Student: The target is a four helix bundle protein from Bacteroidales.

Target sequence: MSTITNFEDLDIWKEARELCKDVRDLIYKNDQFSKDFALRDQLNRSVGSVMDNIAEGFGRGGNKEFMNFLSYSMGSCFEAKSQIYRAFDFQYITPTEKDSMIKKIEILSFKIVAFMKYLRSSNIRGPKYKTHNPDK

Starting binder: SSDDDDDDDSPFGLSDRVRRAFRKLLNSNPPPGSPEGRFKFLSFLSNFNMDEVKEIARLEDEMDDDDDDDDDD

Structure prediction before any mutation:
């Protein structure tokens, strides 16, 4: 097994990456959506922030710092969910597309919450466990 | 019989299986608090639907009654 996990190995980062791809596909399926630059760019930023905050939290190295950045990813999940509802209300996406995207955002957000709670509950064990690179 | 696991106090009745699987994960080898444990926990979550992940998060709250004080310092 690997000695160090990278953020690319985190299932929540992989899911956020897929969400970003799905959002892009959703936007460019509908010409009117792709030309609503305000909503389009907001949604891309929100899902990109989910992905990027997971990576940044991992890079910070501590459980508390990781939880802080995961909370930012959570906020971005809720922003993205809100923006999907707007895309639906503007008739850019179908009810099926809306429900599918919301389900993906929600499952990811719940996994992030569960992980944050996992990191919090392991803090009795965590403050002394610190990951190191013994070679460095 | 199908009632091997009788300690279910979930308000939604989601599953003794989810509670049992989560407790098994926490007791697993290696310890789940390490960097490898982080990965293992997230891979574990990938096996569950949204309602089950929500139940895992609730179970964590039941476990965390006094941990938060250490994090705030």
């Amino acid at each position: 097994m690997s000695t160090i996990t990278n953020f690319e190995d985190l299932d929540i980062w992989k899911e956020a990456r897929e969400l970003c791809k799905d959002v892009r596909d959703l936007i460019y399926k509908n010409d009117q959506f792709s030309k609503d630059f305000a909503l389009r760019d907001q949604l891309n930023r929100s899902v990109g922030s989910v992905m990027d905050n997971i990576a940044e939290g991992f890079g910070r190295g501590g459980n508390k710092e990781f939880m802080n950045f995961l909370s930012y990813s959570m906020g971005s999940c809720f922003e993205a969910k809100s923006q999907i509802y707007r895309a639906f209300d503007f008739q850019y996406i179908t009810p099926t597309e809306k429900d599918s995207m919301i389900k993906k955002i929600e499952i990811l957000s719940f996994k992030i919450v569960a992980f944050m709670k996992y990191l919090r509950s392991s803090n009795i064990r965590g403050p002394k466990y610190k990951t190191h690179n013994p070679d460095k | 019989s199908s009632d091997d696991d009788d300690d279910d106090d979930s308000p939604f009745g989601l599953s003794d299986r989810v509670r049992r699987a989560f407790r098994k994960l926490l007791n697993s080898n290696p310890p789940p608090g390490s960097p490898e444990g982080r990965f293992k926990f997230l891979s574990f979550l990938s096996n569950f639907n949204m309602d089950e992940v929500k139940e895992i998060a609730r179970l964590e709250d039941e476990m965390d009654d006094d941990d938060d004080d250490d994090d705030d310092d």

Tutor: Every structure and effect we discuss is computed, and none is measured.

Student: How does D to P at position 72 affect recognition of the target? This binder residue sits in the tail, with no lasting contact.

Tutor: Predicted recognition looks essentially the same. Proline finds no steady partner either, which probably explains the indifference. The starting design remains the parent, the one we build on.

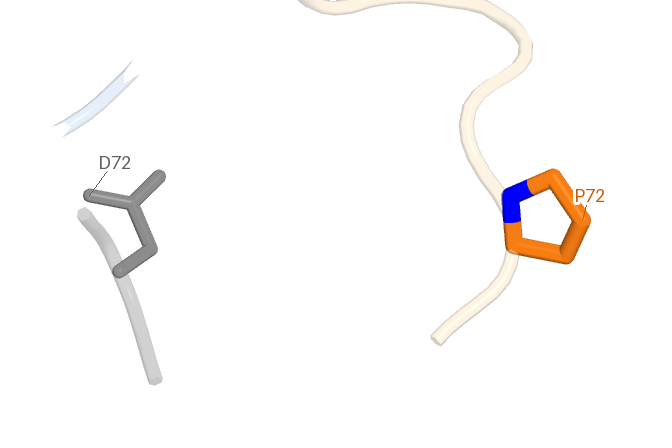
D to P at position 72, with no target residue near enough to draw; close-ups show old side chains gray, new ones orange and target residues blue. Dashes in these pictures mark polar contacts in a single prediction; some don't hold up in repeat predictions, and the text doesn't count them.

Student: Evaluate the effect on affinity of L to V at position 45 with D to N at position 71. L45, in the binder's third helix, rests against target K111 and A114; D71 is free in the tail.

Tutor: Predicted affinity decreases, and no reliable bound arrangement emerges. Shorter valine may not reach where leucine does, though the two substitutions are not separated here.

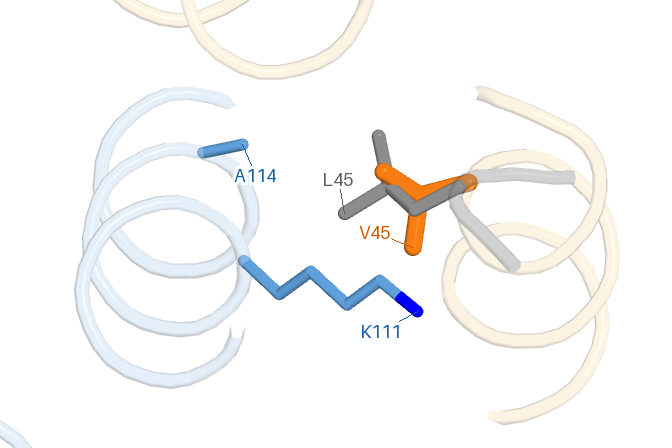
L to V at position 45, with target K111 and A114.

Student: True or false: P to Y at position 32 with D to E at position 70 favors binding. Loop residue P32 lies against target Y118 and hydrogen bonds to it through the backbone; D70 has no steady partner.

Tutor: True, as predicted, and this candidate becomes the parent. Y32 lies against Y118 without that hydrogen bond, while E70 stays free. The binder shifts: the backbones of its G33 and S34 gain bonds to target S122 and Y118, respectively, though G37 loses its bond to Y118. Aromatic packing may help, but the gain belongs to the pair.

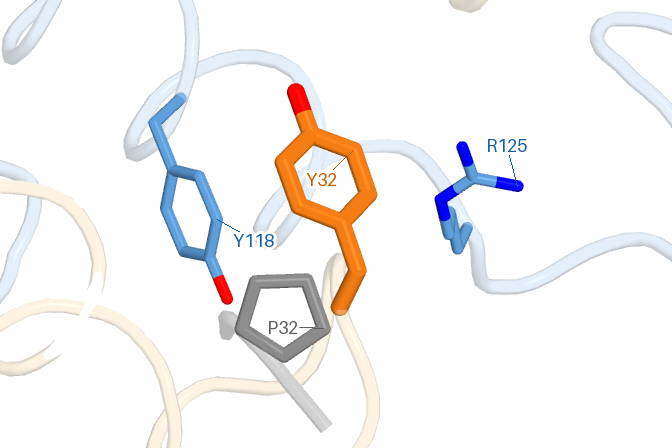
P to Y at position 32, with target Y118 and R125.

Student: Does L to D at position 45, the leucine against target K111 and A114, retain, exceed or fall short of the parent's binding?

Tutor: It falls far short in the prediction, with no dependable placement. Aspartate might seem a partner for lysine, but this spot probably needs nonpolar contact with alanine and the lysine's hydrocarbon stem. Burying a charge is costly.

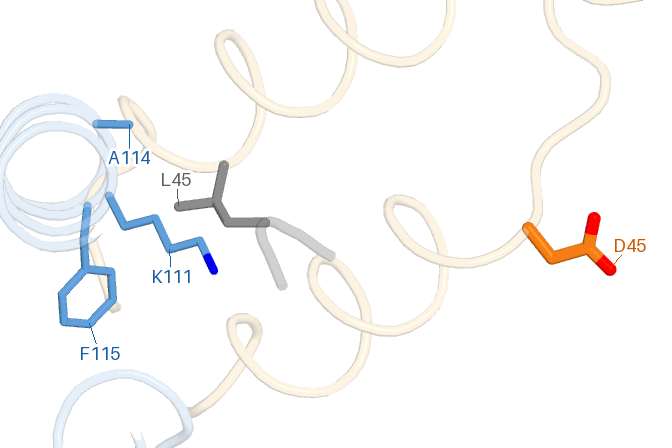
L to D at position 45, with target K111, A114 and F115.

Student: What happens to recognition with Y to Q at position 32 and L to V at position 45? The old residues touch target Y118, and K111 and A114, respectively.

Tutor: Predicted recognition suffers badly, and the complex is uncertain. Both valine candidates lose, which casts suspicion on shortening L45, but removing the aromatic ring at 32 may add to the damage.

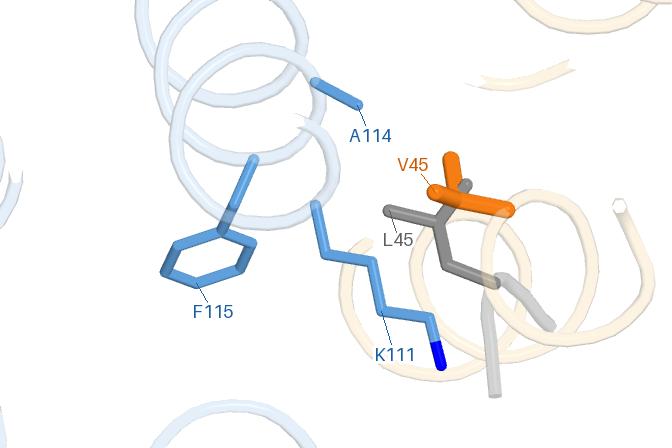
L to V at position 45, with target K111, A114 and F115.

Student: How does affinity respond to S to Y at position 43 with S to K at position 46? In the third helix, S43 grazes target D11, and S46 touches and hydrogen bonds to it.

Tutor: Computed affinity drops sharply, leaving no trustworthy arrangement. Two bulky residues may crowd this site or disrupt the bond to D11; either could be responsible.

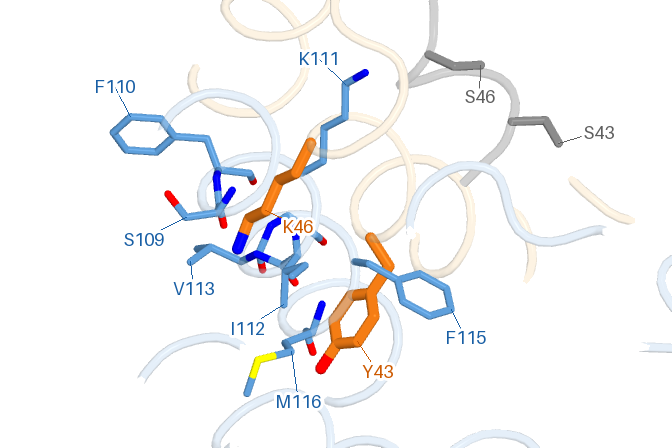
S to Y at position 43 and S to K at position 46, with target residues S109 through M116.

Student: True or false: Y to P at position 32 with R to S at position 38 favors binding. Y32 touches target Y118; R38, in the third helix, hydrogen bonds to target N63 and lies along F115, Y118 and L119.

Tutor: False; it is predicted to disfavor binding, and the binder's position is unclear. Serine probably cannot cover the surface that arginine's long chain does, but the tyrosine is lost too.

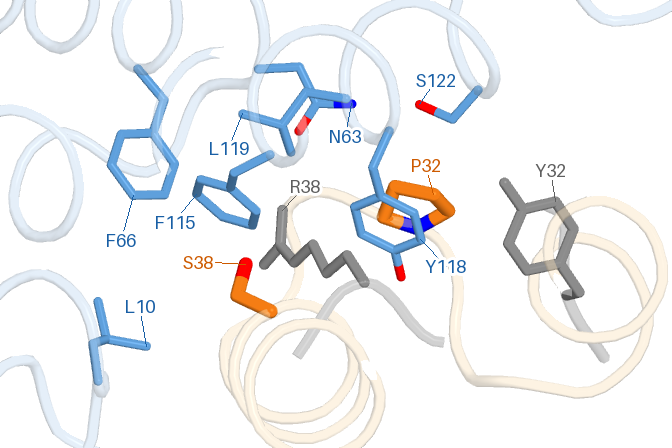
Y to P at position 32 and R to S at position 38, with target residues including N63, F115, Y118 and L119.

Student: How does F to W at position 41 with L to A at position 45 compare with the parent? F41, also in the third helix, nestles against target A114, F115 and Y118, beside L45 on K111 and A114.

Tutor: Its predicted binding falls far short, with no convincing complex. Enlarging one side chain apparently does not compensate for shrinking its neighbor. Tryptophan may crowd the site, alanine may leave a gap, or both.

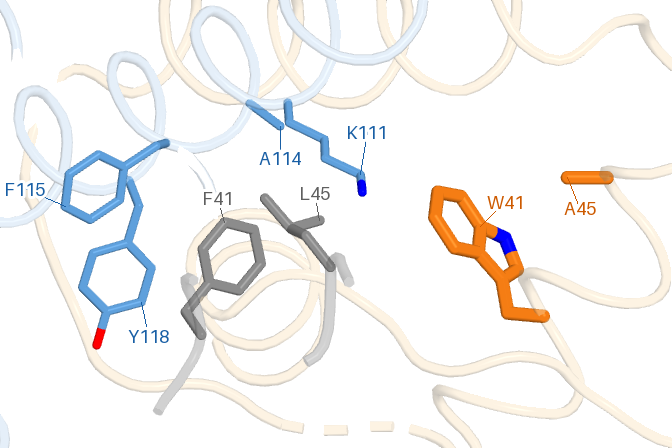
F to W at position 41 and L to A at position 45, with target K111, A114, F115 and Y118.

Student: Help me understand recognition after S to D at position 34, F to Y at position 41, N to I at position 49 and K to Q at position 54. The S34 backbone bonds to target Y118, F41 contacts A114, F115 and Y118, loop residue N49 brushes I107, and K54 in the fourth helix rests on F110.

Tutor: Predicted recognition suffers greatly, and no placement is reliable. A hydroxyl in the nonpolar site at 41 or a charge at 34 could be costly, but four simultaneous substitutions hide the cause.

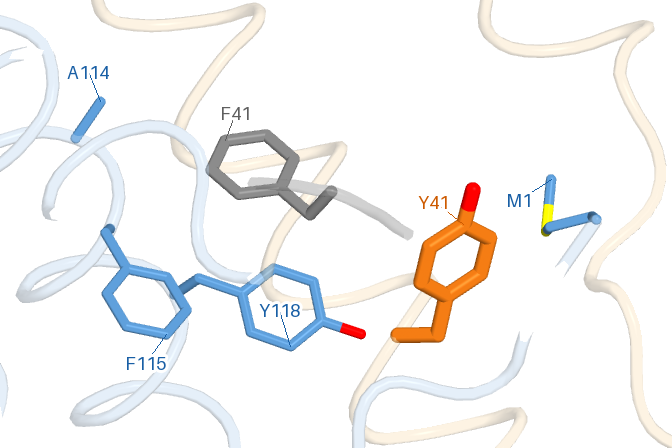
F to Y at position 41, with target M1, A114, F115 and Y118.

Student: Evaluate R to M at position 38 with M to L at position 50. R38 reaches target N63, F115, Y118 and L119; M50, in the fourth helix, covers E106, I107 and F110.

Tutor: Predicted affinity increases, and both substitutions enter the parent. L50 keeps the same partners. M38 gives up N63 and L119, still touches F115 and Y118, and bonds to Y118 through its backbone. The backbones of binder G37 and S43 also bond to target Y118 and D11, respectively. A long, uncharged chain may suit this aromatic patch, though leucine could contribute as well.

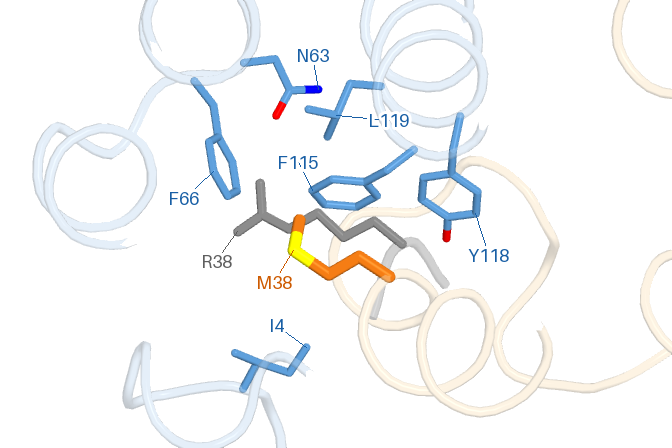
R to M at position 38, with target residues including N63, F115, Y118 and L119.

Student: True or false: F to H at position 41 with E to D at position 60 favors binding. F41 sits on target A114, F115 and Y118; E60, in the fourth helix, touches A114 and K117 and hydrogen bonds to the Y118 backbone.

Tutor: False; binding is predicted to be strongly disfavored, with no settled arrangement. Histidine is more polar than phenylalanine, and aspartate has less reach than glutamate. Either could undermine this patch.

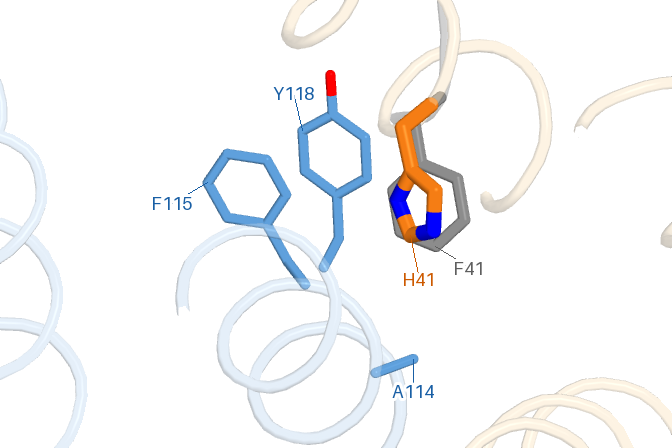
F to H at position 41, with target A114, F115 and Y118.

Student: Does S to N at position 34 retain, exceed or fall short of the parent's binding? That loop serine's backbone bonds to target Y118.

Tutor: It is predicted to fall far short, and the complex becomes uncertain. The contacts don't explain this, since asparagine has the same backbone groups. Perhaps the loop's shape depends on serine.

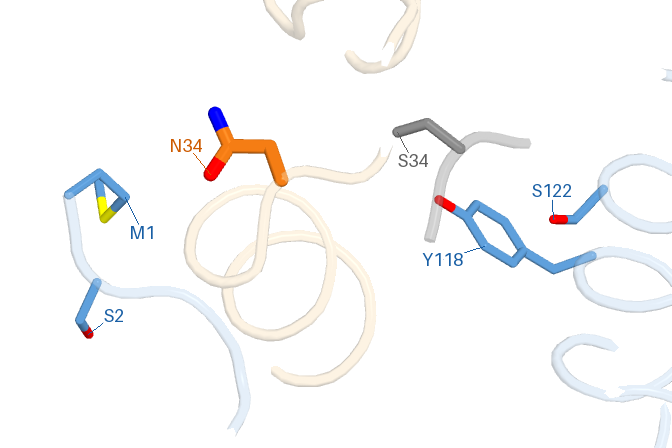
S to N at position 34, with target M1, S2, Y118 and S122.

Student: What does F to I at position 39 do to recognition? F39, in the third helix, leans on target I4 and D9.

Tutor: Predicted recognition suffers. I39 touches T5 and D9, and the binder shifts. Its P35 gains contact with target T5 and F58, but backbone bonds from G33 to target S122, and from S34 and M38 to Y118, disappear. Those losses may outweigh the new packing.

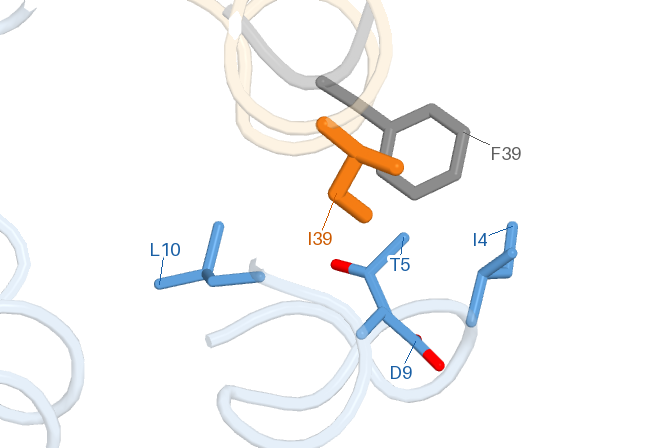
F to I at position 39, with target I4, T5, D9 and L10.

Student: And the effect on affinity of A to V at position 57? This fourth-helix alanine touches target A114.

Tutor: Predicted affinity increases, giving a new parent. V57 reaches V113 and K117 as well as A114, although binder S46 loses its hydrogen bond to target D11. The extra methyl groups probably fill space that alanine leaves empty.

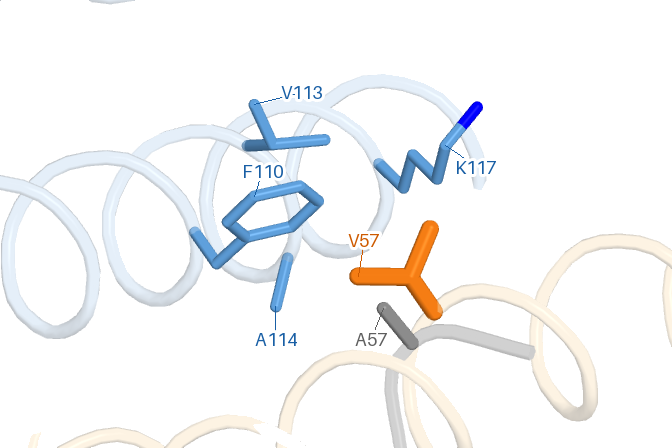
A to V at position 57, with target F110, V113, A114 and K117.

Student: True or false: F to D at position 48 favors binding. This loop phenylalanine only skims target K111.

Tutor: False; the prediction strongly disfavors it and offers no reliable placement. So slight a contact cannot explain that. F48 may instead support the binder's own fold between its third and fourth helices.

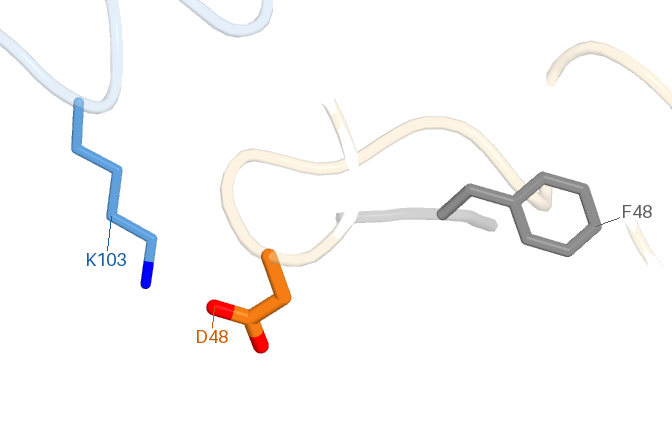
F to D at position 48, with target K103.

Student: Where does L to D at position 45 with D to Y at position 61 stand against the parent? L45 contacts target K111 and A114; D61, in the fourth helix, forms a salt bridge with K117.

Tutor: Its modelled binding falls far short, without a credible complex. Aspartate at 45 is already very damaging alone, so we cannot tell what losing the salt bridge costs.

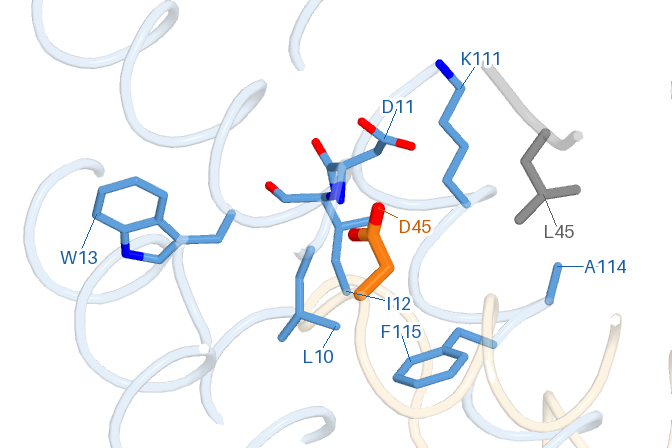
L to D at position 45, with target residues including K111, A114 and F115.

Student: How is recognition affected by Y to P at position 32 alone, replacing the ring against target Y118?

Tutor: Predicted recognition suffers. P32 touches target S122 instead, the binder moves, and its G33, S34 and M38 lose their backbone bonds to Y118. This isolates position 32 and suggests that tyrosine helps hold the loop in place.

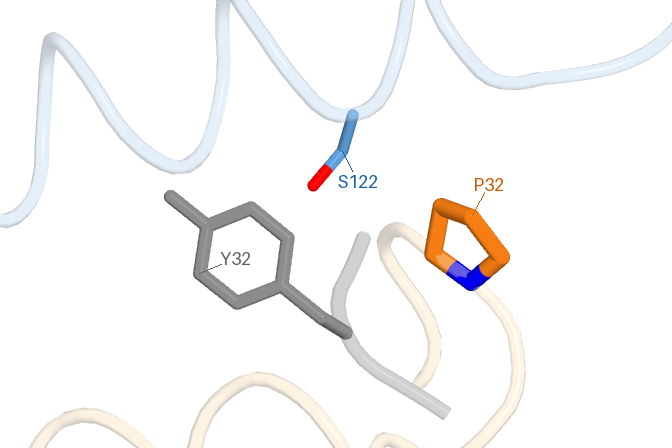
Y to P at position 32, with target S122.

Student: Evaluate F to I at position 39, S to R at position 43, D to N at position 64 and D to L at position 71. F39 now touches target D9, L10 and F58, and the S43 backbone bonds to D11. Neither aspartate has a steady partner.

Tutor: Predicted affinity increases, and all four carry forward. R43 keeps the backbone bond and adds a salt bridge to D11, despite the like charge of target K14 nearby. I39 contacts T5, D9 and L10, N64 brushes K117 and R120, and L71 rests on R120. The binder shifts, bringing its M38 against target F58. The salt bridge is a plausible contributor, but nothing isolates it. Since I39 alone loses in an earlier parent, it may depend on context or simply be carried along.

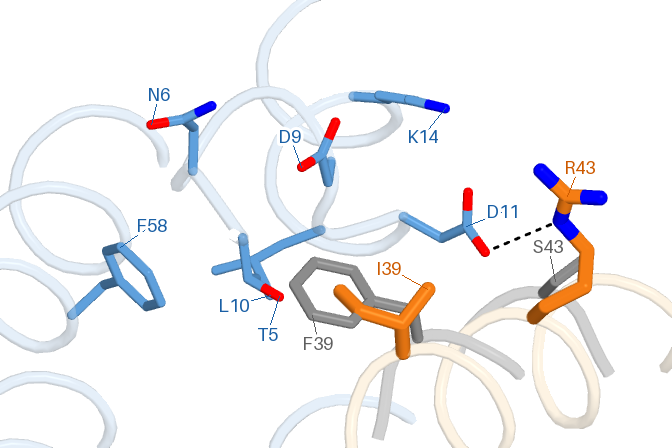
F to I at position 39 and S to R at position 43, with target residues including T5, D9, L10, D11 and K14.

Student: True or false: S to G at position 34, L to S at position 42, K to Q at position 54 and L to V at position 59 together favor binding. The S34 backbone bonds to target Y118, third-helix L42 nestles among L10, I12 and F115, K54 rests on F110, and L59 has no steady contact.

Tutor: False; they are predicted to disfavor binding strongly. Q54 still touches F110 and V59 stays free, but G34 loses its contact, and the shifted binder loses backbone bonds from G33 and M38. S42 still touches L10 and F115 and hydrogen bonds to the backbone of target D11 and I12. That may be poor compensation for leucine's nonpolar bulk, though a looser loop could matter too.

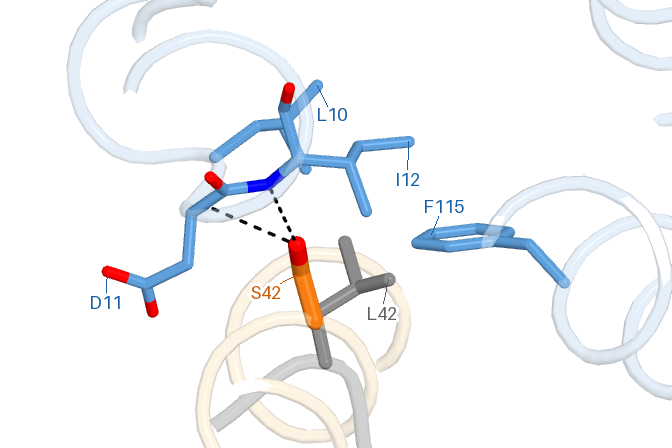
L to S at position 42, with target L10, D11, I12 and F115.

Student: Which design is best overall?

Tutor: The parent carrying Y32, M38, I39, R43, L50, V57, N64, E70 and L71. It is predicted to bind far better than the start, with a confidently modelled interface.

Final binder: SSDDDDDDDSPFGLSDRVRRAFRKLLNSNPPYGSPEGMIKFLRFLSNFNLDEVKEIVRLEDEMNDDDDDELDD

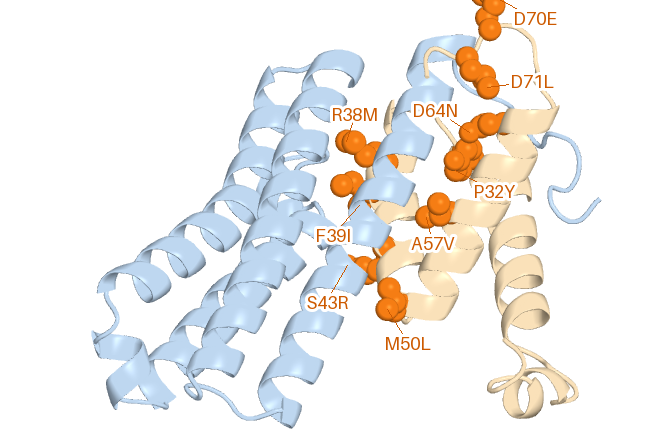
The whole final complex, with the target pale blue, the binder pale orange and side chains that differ from the start as orange spheres.

Student: What does this target want from a binder?

Tutor: The predictions favor a nonpolar center, with binder F41, L42 and L45 covering target L10, I12, K111, A114, F115 and Y118. Alongside it, valine at 57 does better than alanine, and L50 and V53 cover the area around target F110. At target Y118, they favor tyrosine at binder position 32, serine at 34 and a loop that keeps its backbone hydrogen bonds.

Methionine at 38 and arginine at 43, facing target D11, appear in improved candidates, though only with other substitutions. Binder D61 and D67 offer complementary charges to target K117 and R125, but their separate value is untested.

The predictions argue against aspartate at 45 or 48, asparagine at 34 and proline at 32. With less certainty, because those substitutions come in groups, they also discourage shrinking L42 or L45 and replacing F41 with a larger or more polar ring.